Biochemist: A tyrosine on a target helix lies against a binder tryptophan in this starting complex. The target is the TCDD-inducible poly [ADP-ribose] polymerase of oysters (Ostreidae), possibly just one domain of it.

Target: MNNFYDSGRLSEKAKAAKFQTTQRGVMIPSDWVKMDRGEPYKRVLLSSDGGNGMMEKEYQMVAEKFKKTLGQAKILQIERVQNPYYWECYQLKKLRLEQQYGGSGCSNEKELFHGTLPTYVDVICKDNLDFRLAGERVGTLFGKGTYFAIDAKYSDLYSQVDKEKNKFMFLVKVLCGKCALGDTKYSRPPPVDPKNPTSELYDCCVDNVDNPRVFCVFDRNQYYPQYLIKYK

Starting minibinder, 76 residues: MTPEDVDAILRGLGMIPNSAVEALRRGDAEAFIAALLRFFGGSTEKVRVLLELSREWNPKYPAEAFREYMEILDRS

The predicted pose of the binder on its target:
């Protein structure tokens, strides 16, 4: 059991707010809703009610990215996924990449879409995306990892309806790092220097190095499914 | 169809069934489209979107192949 947040972050307690960190001291975002002890994850509904609070701005940011290529879809709700364990894993990987590539902002962090089956939504929120199942029955043209796309329109191809004809898509934080051209044979990224295969590997494989639109990532610590979009 | 043409078509597709890849490599356009349709639950719309995105993303996509695939979809 790590830390929990006080859900009254706009209260008078803000002046005396306690630091909120994971068990290993990684900062929890100040806008996370308080979680119960032992709660592995929480899906927090974002408000779109026209209040000028941070939740409405958060909602609009996600909605705008989604509608850019999928504007005809009807957004039913947007939730923030709060998973302290996987947030910590992601932030530690981010710090490592930043140290490797020369500082803050050097991880090539992107927000990318991932469409999924409705039955996988809860397990993804709880256990993150699992790349080890990718490619066993599908030709994975850029490698045997987890796939993400810039365009919601592409990710929508891989979303299926539930019994109420609703679909689900994640907007995922992804540490893309150095990107290589993908290949069906890759179960891990290729080395940056092919003459020294035990040194540095690329961090991600893509469909096109100059204008990447589809990203294949092989390390579960390189992504965090931050938002869940329910739509028709 | 050349190996370069096959590579151009495959780029941008991402995750498709192995049977579609095999059909494309042997030049069997009917089997390629049929495999995509089976994978996407019979949805000609999803297959059309996938192929349109692949063409949009890759300027070397052979125009005659794209036209053939759309004709097959239209009669599906």
């Amino acid at each position: 059991m790590n830390n929990f947040y006080d859900s009254g972050r706009l209260s008078e307690k803000a002046k005396a707010a306690k630091f909120q960190t994971t068990q290993r001291g990684v900062m929890i975002p100040s806008d996370w809703v308080k979680m119960d002890r032992g709660e592995p994850y929480k899906r927090v509904l974002l408000s779109s009610d026209g209040g000028n609070g941070m939740m409405e701005k958060e909602y609009q940011m996600v909605a705008e990215k989604f509608k850019k290529t999928l504007g005809q879809a009807k957004i039913l709700q947007i939730e923030r996924v709060q998973n302290p364990y996987y947030w910590e894993c992601y932030q530690l990987k981010k710090l490592r990449l930043e140290q490797q590539y020369g500082g803050s902002g050097c991880s090539n962090e992107k927000e990318l879409f991932h469409g999924t089956l409705p039955t996988y939504v809860d397990v993804i929120c709880k256990d993150n995306l699992d790349f080890r199942l990718a490619g066993e029955r599908v030709g994975t043209l850029f490698g045997k990892g987890t796939y993400f796309a810039i365009d919601a329109k592409y990710s929508d191809l891989y979303s299926q309806v539930d019994k109420e004809k609703n679909k689900f898509m994640f907007l995922v934080k992804v540490l893309c790092g150095k990107c290589a051209l993908g290949d069906t044979k890759y179960s891990r990224p290729p080395p940056v220097d092919p003459k020294n295969p035990t040194s540095e590997l690329y961090d991600c494989c893509v469909d096109n190095v100059d204008n990447p639109r589809v990203f294949c990532v092989f390390d579960r610590n390189q992504y965090y499914p931050q938002y869940l979009i329910k739509y028709k | 169809m050349t190996p370069e043409d096959v590579d151009a078509i495959l780029r941008g597709l991402g995750m498709i069934p192995n049977s579609a890849v095999e059909a494309l490599r042997r030049g069997d356009a009917e089997a390629f489209i049929a495999a995509l349709l089976r994978f996407f639950g019979g949805s000609t719309e999803k297959v059309r979107v996938l192929l349109e995105l692949s063409r949009e993303w890759n300027p070397k996509y052979p125009a005659e192949a794209f036209r053939e695939y759309m004709e097959i979809l239209d009669r599906s």

Structural biologist: That is target Y154, against binder W57. The structures and outcomes here are all model predictions, untested by experiment. Residues we name above 100 are the target's, and the rest are the binder's. Each mutant is compared with the reference, the best design so far.

Biochemist: Is predicted binding diminished in the M15I, N18K mutant?

Structural biologist: No, it is about the same, so the reference stays. Isoleucine in the binder's strand keeps methionine's contacts with Y147 and Y158. At the start of helix 2, K18 trades asparagine's hydrogen bond to the G139 backbone for contact with V138.

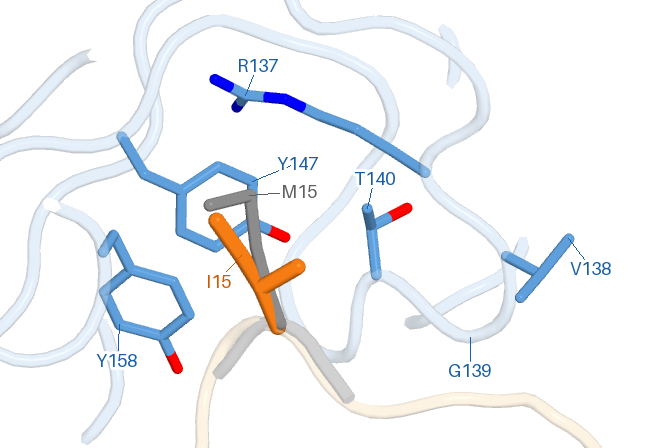
M15I near target Y147 and Y158, with the old side chain gray, the new one orange and target residues blue. Only one of the repeated predictions is pictured each time, with dashes for its possible hydrogen bonds; some don't hold up in repeat predictions, and the text doesn't count them.

Biochemist: Is the L13D, F40W mutant predicted to bind less well than the reference?

Structural biologist: No, about as well, and neither change is kept. In the loop before the strand, D13 loses leucine's backbone hydrogen bond to Y154, but M15 gains one. W40 in helix 3 still covers L157 and Y158, and bonds to the L157 backbone in place of K46. These exchanges may cancel.

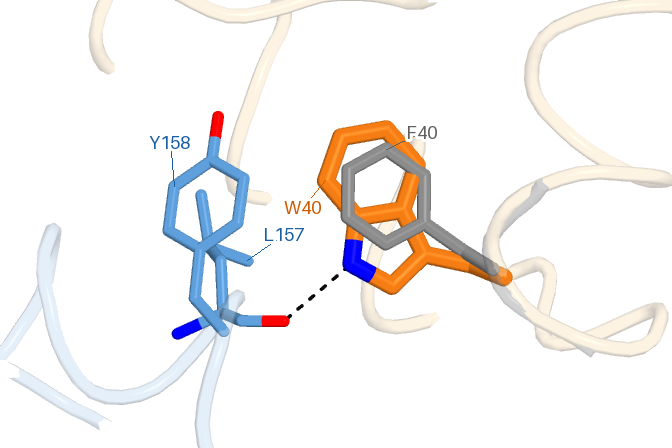
F40W beside target L157 and Y158.

Biochemist: With D7K, N18P, E22A and R55F, would the modelled binder hold on more firmly?

Structural biologist: Yes, more firmly, and this becomes the reference. P18 gives up the hydrogen bond to G139 and rests against V138 and G139. Proline often suits the start of a helix, but the other positions, though lacking steady target contact, could also contribute.

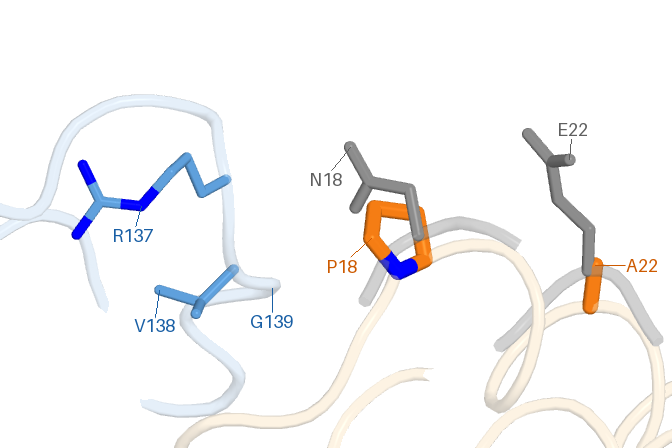
N18P and E22A, with target R137, V138 and G139.

Biochemist: Do L10F, R11Q, M15D and F39I diminish predicted binding?

Structural biologist: Yes, greatly. D15 bonds to T140 but abandons V138, Y147 and Y158, a largely nonpolar pocket that probably disfavors a charge. F10 only grazes L141, I39 leaves V138, and Q11 loses arginine's bond to the D207 backbone. I16 also loses its backbone pairing with G139.

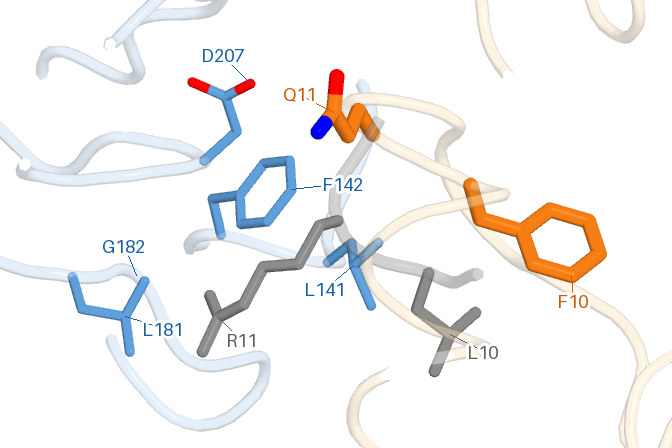
R11Q and L10F near target L141, L181 and D207.

Biochemist: Should we expect L10M, G14P, L50I and L53K to bind less well?

Structural biologist: Yes, far less well, with no reliable placement on the target. In the reference, G14 pairs with the L141 backbone, L10 touches L141, and L50 and L53 in helix 4 cover L157, K153 and Y154. Proline lacks a backbone NH and lysine brings charge to a hydrophobic face; either could be costly.

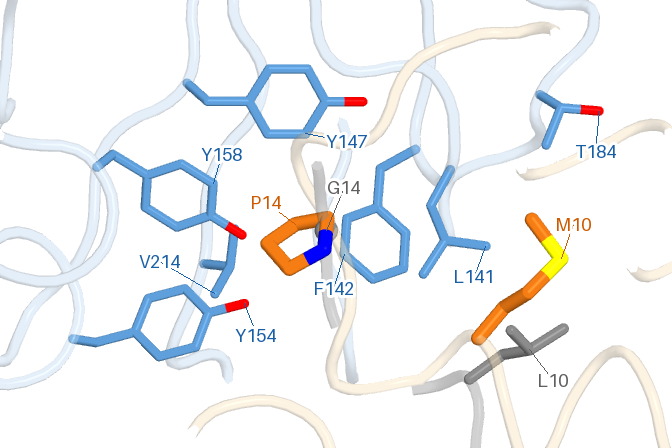
G14P and L10M near target L141, F142 and Y154.

Biochemist: Would R11A, M15N and L50I give a firmer predicted hold?

Structural biologist: No, a much weaker one. A11 loses L181 and the bond to D207. N15 still reaches Y147 and Y158 but leaves V138, and may be too polar there. I50 adds contact with Y154, yet F40 slips off L157 and K46 loses its bond to S159.

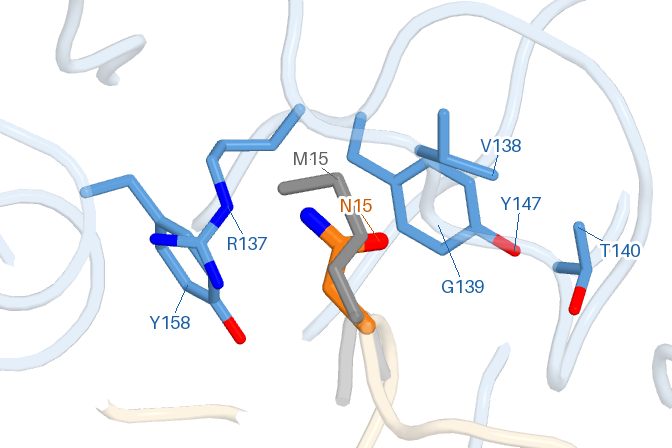
M15N among target V138, Y147 and Y158.

Biochemist: Is computed binding diminished by G12N, I16V and L50Y?

Structural biologist: Yes, sharply, though the contacts hardly explain it. N12 remains marginal, V16 keeps G139 and L141, Y50 stays on L157, and F39 replaces F40 against Y158. The loop may need glycine's flexibility, or tyrosine may crowd the helix.

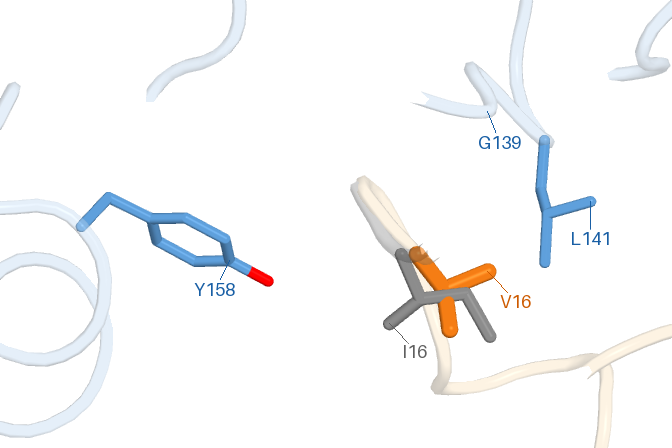
I16V beside target G139 and L141.

Biochemist: Is the G14V, K46F, L50M mutant predicted to bind less well?

Structural biologist: Yes, far less well, and its position becomes uncertain. Valine may not fit where G14 brings its backbone up to L141. Phenylalanine also cannot make the hydrogen bonds that K46, in helix 4, gives the L157 and S159 backbones.

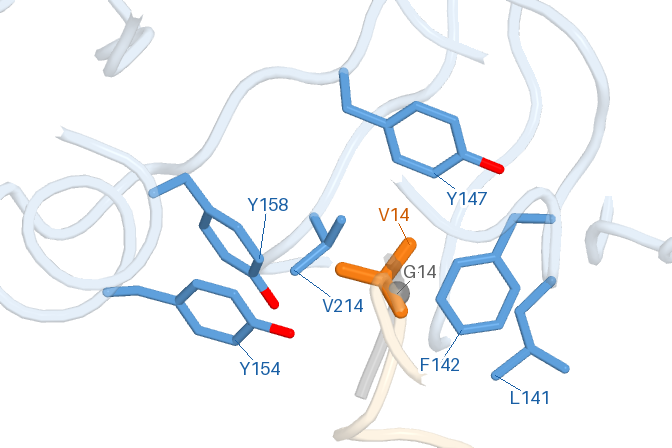
G14V near target L141, Y147 and Y154.

Biochemist: Would the modelled grip be firmer with G12A, F39I and F40W?

Structural biologist: No, much looser, and the binder shifts. I39 stays on V138 and W40 extends to it, but L10 and G14 lose L141 and M15 loses Y147. W40 was tolerated alongside L13D, so I suspect the other changes or the combination.

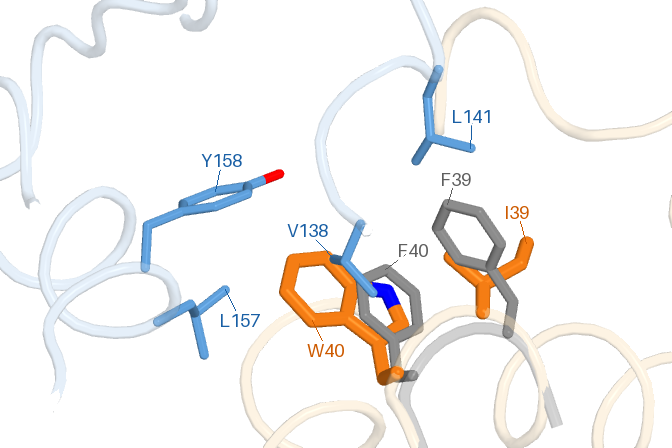
F40W and F39I near target V138, L157 and Y158, with the old binder laid onto the new pose.

Biochemist: Is predicted binding diminished with I16V, V49T and M70L?

Structural biologist: Yes, diminished. The shorter V16 keeps its pairing with G139 but no longer reaches L141. T49 in helix 4 still meets K153 and L157, putting a hydroxyl on a hydrophobic face. Either could matter, while position 70 has no steady target contact.

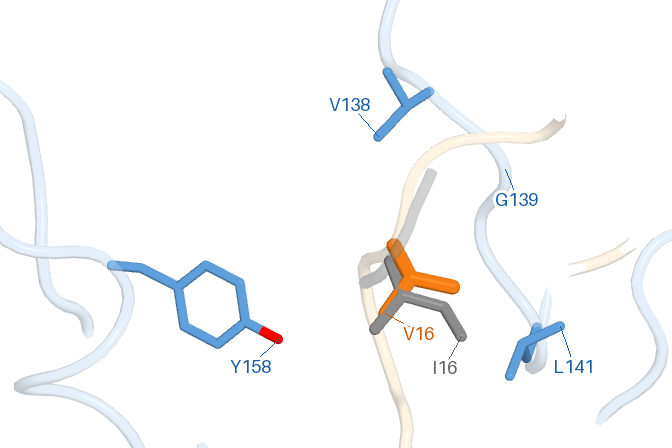
I16V near target G139 and L141.

Biochemist: Is R11I with F40S expected to bind less well?

Structural biologist: Yes, far less well; no dependable complex emerges. Isoleucine cannot reproduce R11's side-chain bond to D207, and serine removes the ring covering L157 and Y158. Since tryptophan can serve at 40, aromatic bulk may be what matters there.

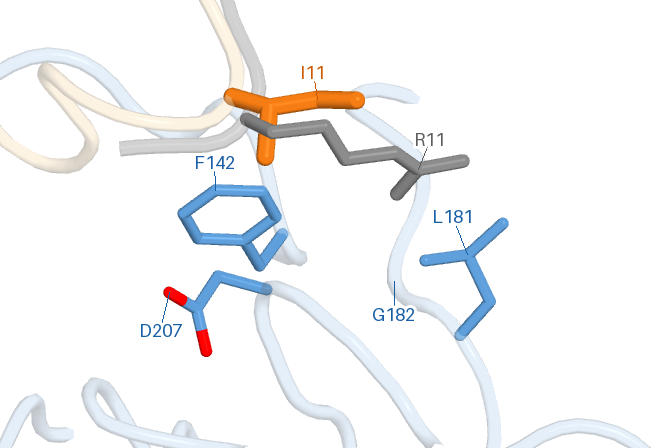
R11I near target F142, L181 and D207.

Biochemist: Would L13N, G14Q, P17H and W57K be predicted to hold more firmly?

Structural biologist: No, far less firmly, without a trustworthy binding mode. In the reference, L13's backbone bonds to Y154 and Y158, G14 pairs with L141, and P17 just brushes G139. W57 spreads across D151, Y154, R213 and V214, a surface lysine is unlikely to cover. The blame cannot be divided.

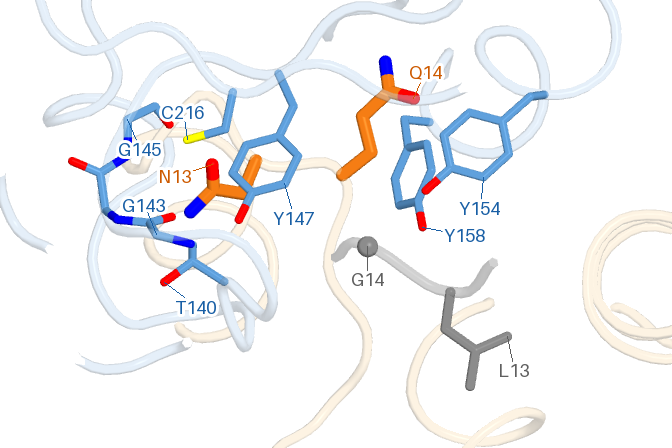
G14Q and L13N near target Y147, Y154 and Y158, with the mutant laid onto the earlier design's pose.

Biochemist: Do L10E and P18K diminish computed binding?

Structural biologist: No, they enhance it, giving a new reference. K18 bonds to the E136 backbone, pairs backbone to backbone with R137, and lies along R137 and V138. E10 in helix 1 keeps contact with L141, which L13 and V21 now join. Lysine brought no gain when paired with M15I earlier, so context probably matters.

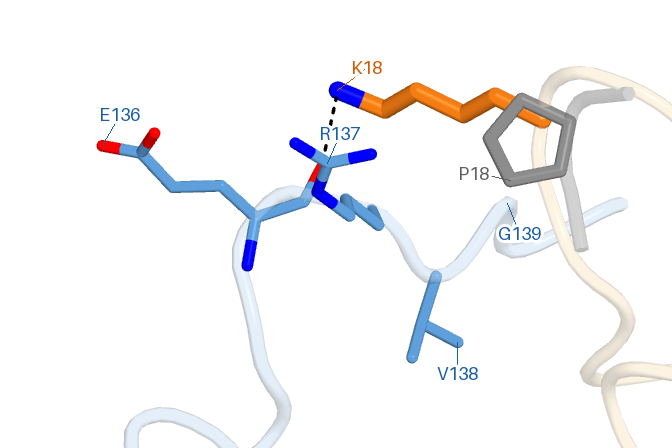
P18K beside target E136, R137 and V138.

Biochemist: Is the E10W, R11T, M15Q, L50F mutant predicted to bind less well?

Structural biologist: Yes, far less well. W10 adds T184, Q15 keeps methionine's contacts, F50 stays on L157, and position 11 is marginal before and after. However, L13 and I16 lose L141, and L13 loses its bond to Y158. The larger rings may displace the loop, or the pocket may disfavor polar glutamine.

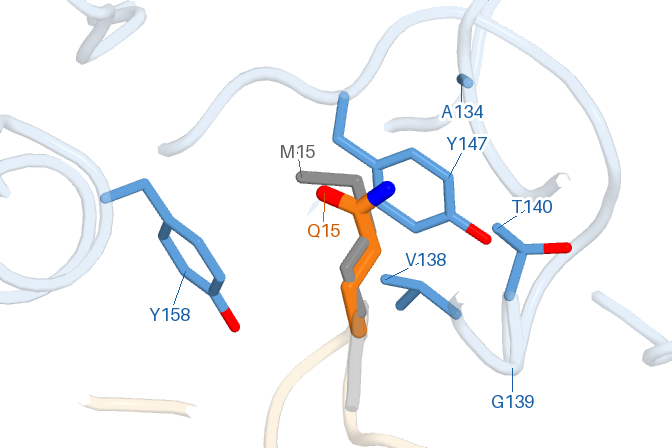
M15Q among target V138, Y147 and Y158.

Biochemist: Would E10L, K18N and V49T make the modelled hold firmer?

Structural biologist: No, less firm. N18 loses the bonds to E136 and R137, and although L10 touches L141, L13 and V21 withdraw from it. That reverses the contacts gained with E10 and K18, though T49, still against K153 and L157, may share responsibility.

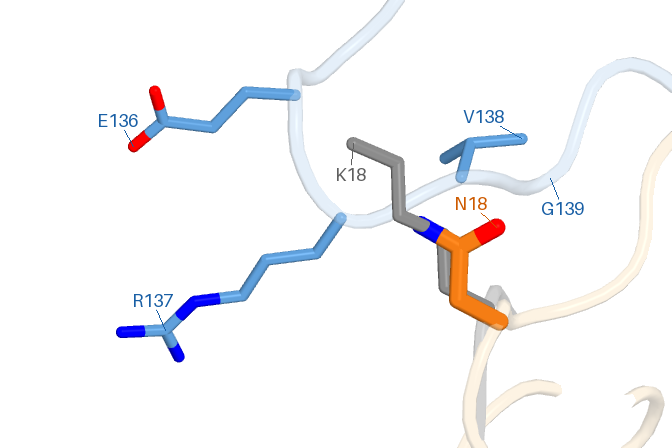
K18N near target E136, R137 and V138.

Biochemist: Is predicted binding diminished by M15I, F55H and N58S?

Structural biologist: No, it is enhanced, and this becomes the reference. I15 keeps V138, Y147 and Y158, H55 and S58 make no steady target contact, and W57 actually loses V214. The contacts don't explain the gain, and M15I's earlier neutral showing cautions against crediting it alone.

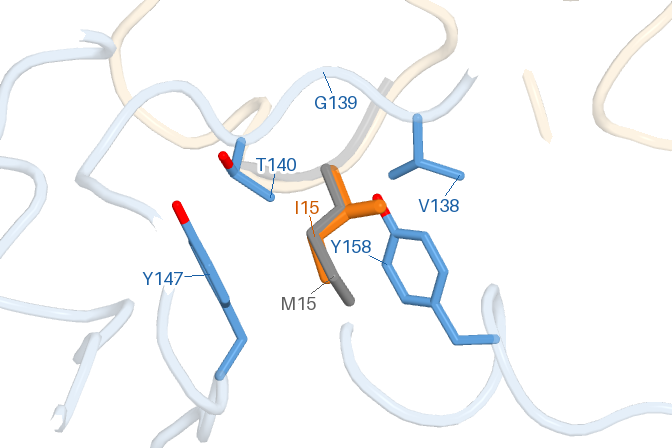
M15I among target V138, Y147 and Y158.

Biochemist: Should we expect K46I, L50V and W57R to bind less well?

Structural biologist: Yes, far less well, and the binder cannot be placed with confidence. These changes all alter the face of helix 4 that covers Y154 and L157. Isoleucine and valine favor helices less than the residues they replace, and R57 might be repelled by R213.

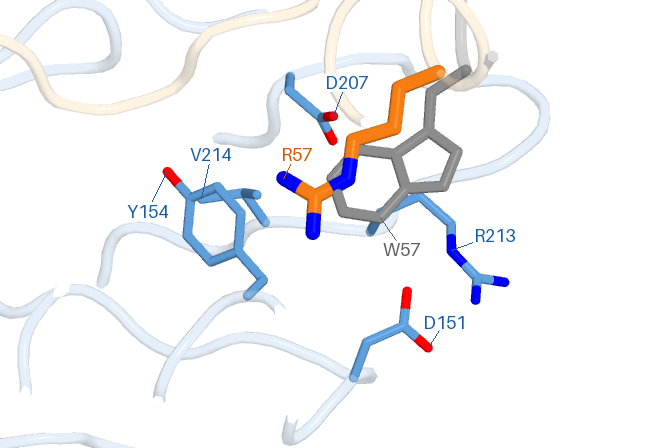
W57R near target D151, Y154 and R213, with the mutant laid onto the earlier design's pose.

Biochemist: With G12R and I15E, would the predicted hold be firmer?

Structural biologist: No, much weaker. R12 gains a salt bridge to D207 and a bond to the N211 backbone, but loses glycine's backbone bond to Y154. E15 keeps isoleucine's contacts, yet burying a carboxylate among V138, Y147 and Y158 probably costs more than those contacts return.

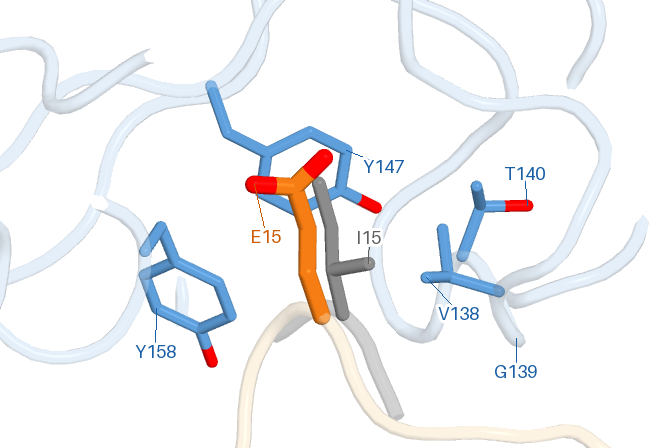
I15E among target V138, Y147 and Y158.

Biochemist: Which design comes out best, and what does this target want?

Structural biologist: The best carries D7K, L10E, M15I, N18K, E22A, R55H and N58S relative to the start. It is predicted to bind far better, with a confidently modelled interface.

Final sequence: MTPEDVKAIERGLGIIPKSAVAALRRGDAEAFIAALLRFFGGSTEKVRVLLELSHEWSPKYPAEAFREYMEILDRS

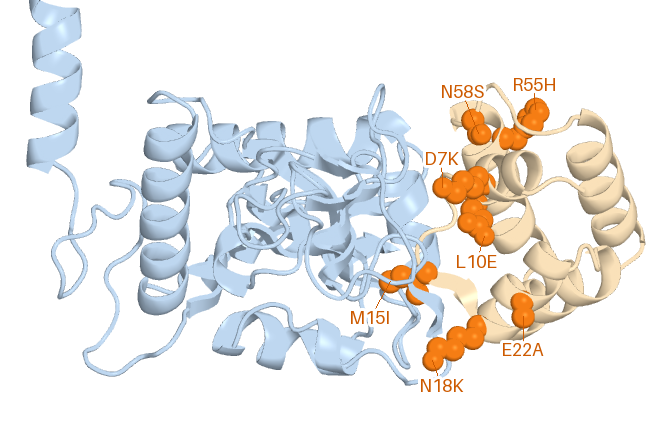
The final complex, with the target pale blue, the binder pale orange and side chains that differ from the start as orange spheres.

Structural biologist: The predictions favor a loop and strand that lay their backbone along the target: G12 and L13 bond to Y154, G14 to L141, and I16 to G139. Position 15 suits methionine or isoleucine against V138, Y147 and Y158. E10, L13, I16 and V21 surround L141, while K18 reaches E136 and R137. The target's helix is best covered by an aromatic at 40, aliphatic V49, L50 and L53, the long chain of K46, and W57.

They disfavor polar or charged residues at 15, replacing either loop glycine or R11, shortening I16, and disturbing the contact face of helix 4. Those changes all came in combinations, so each warning is an inference.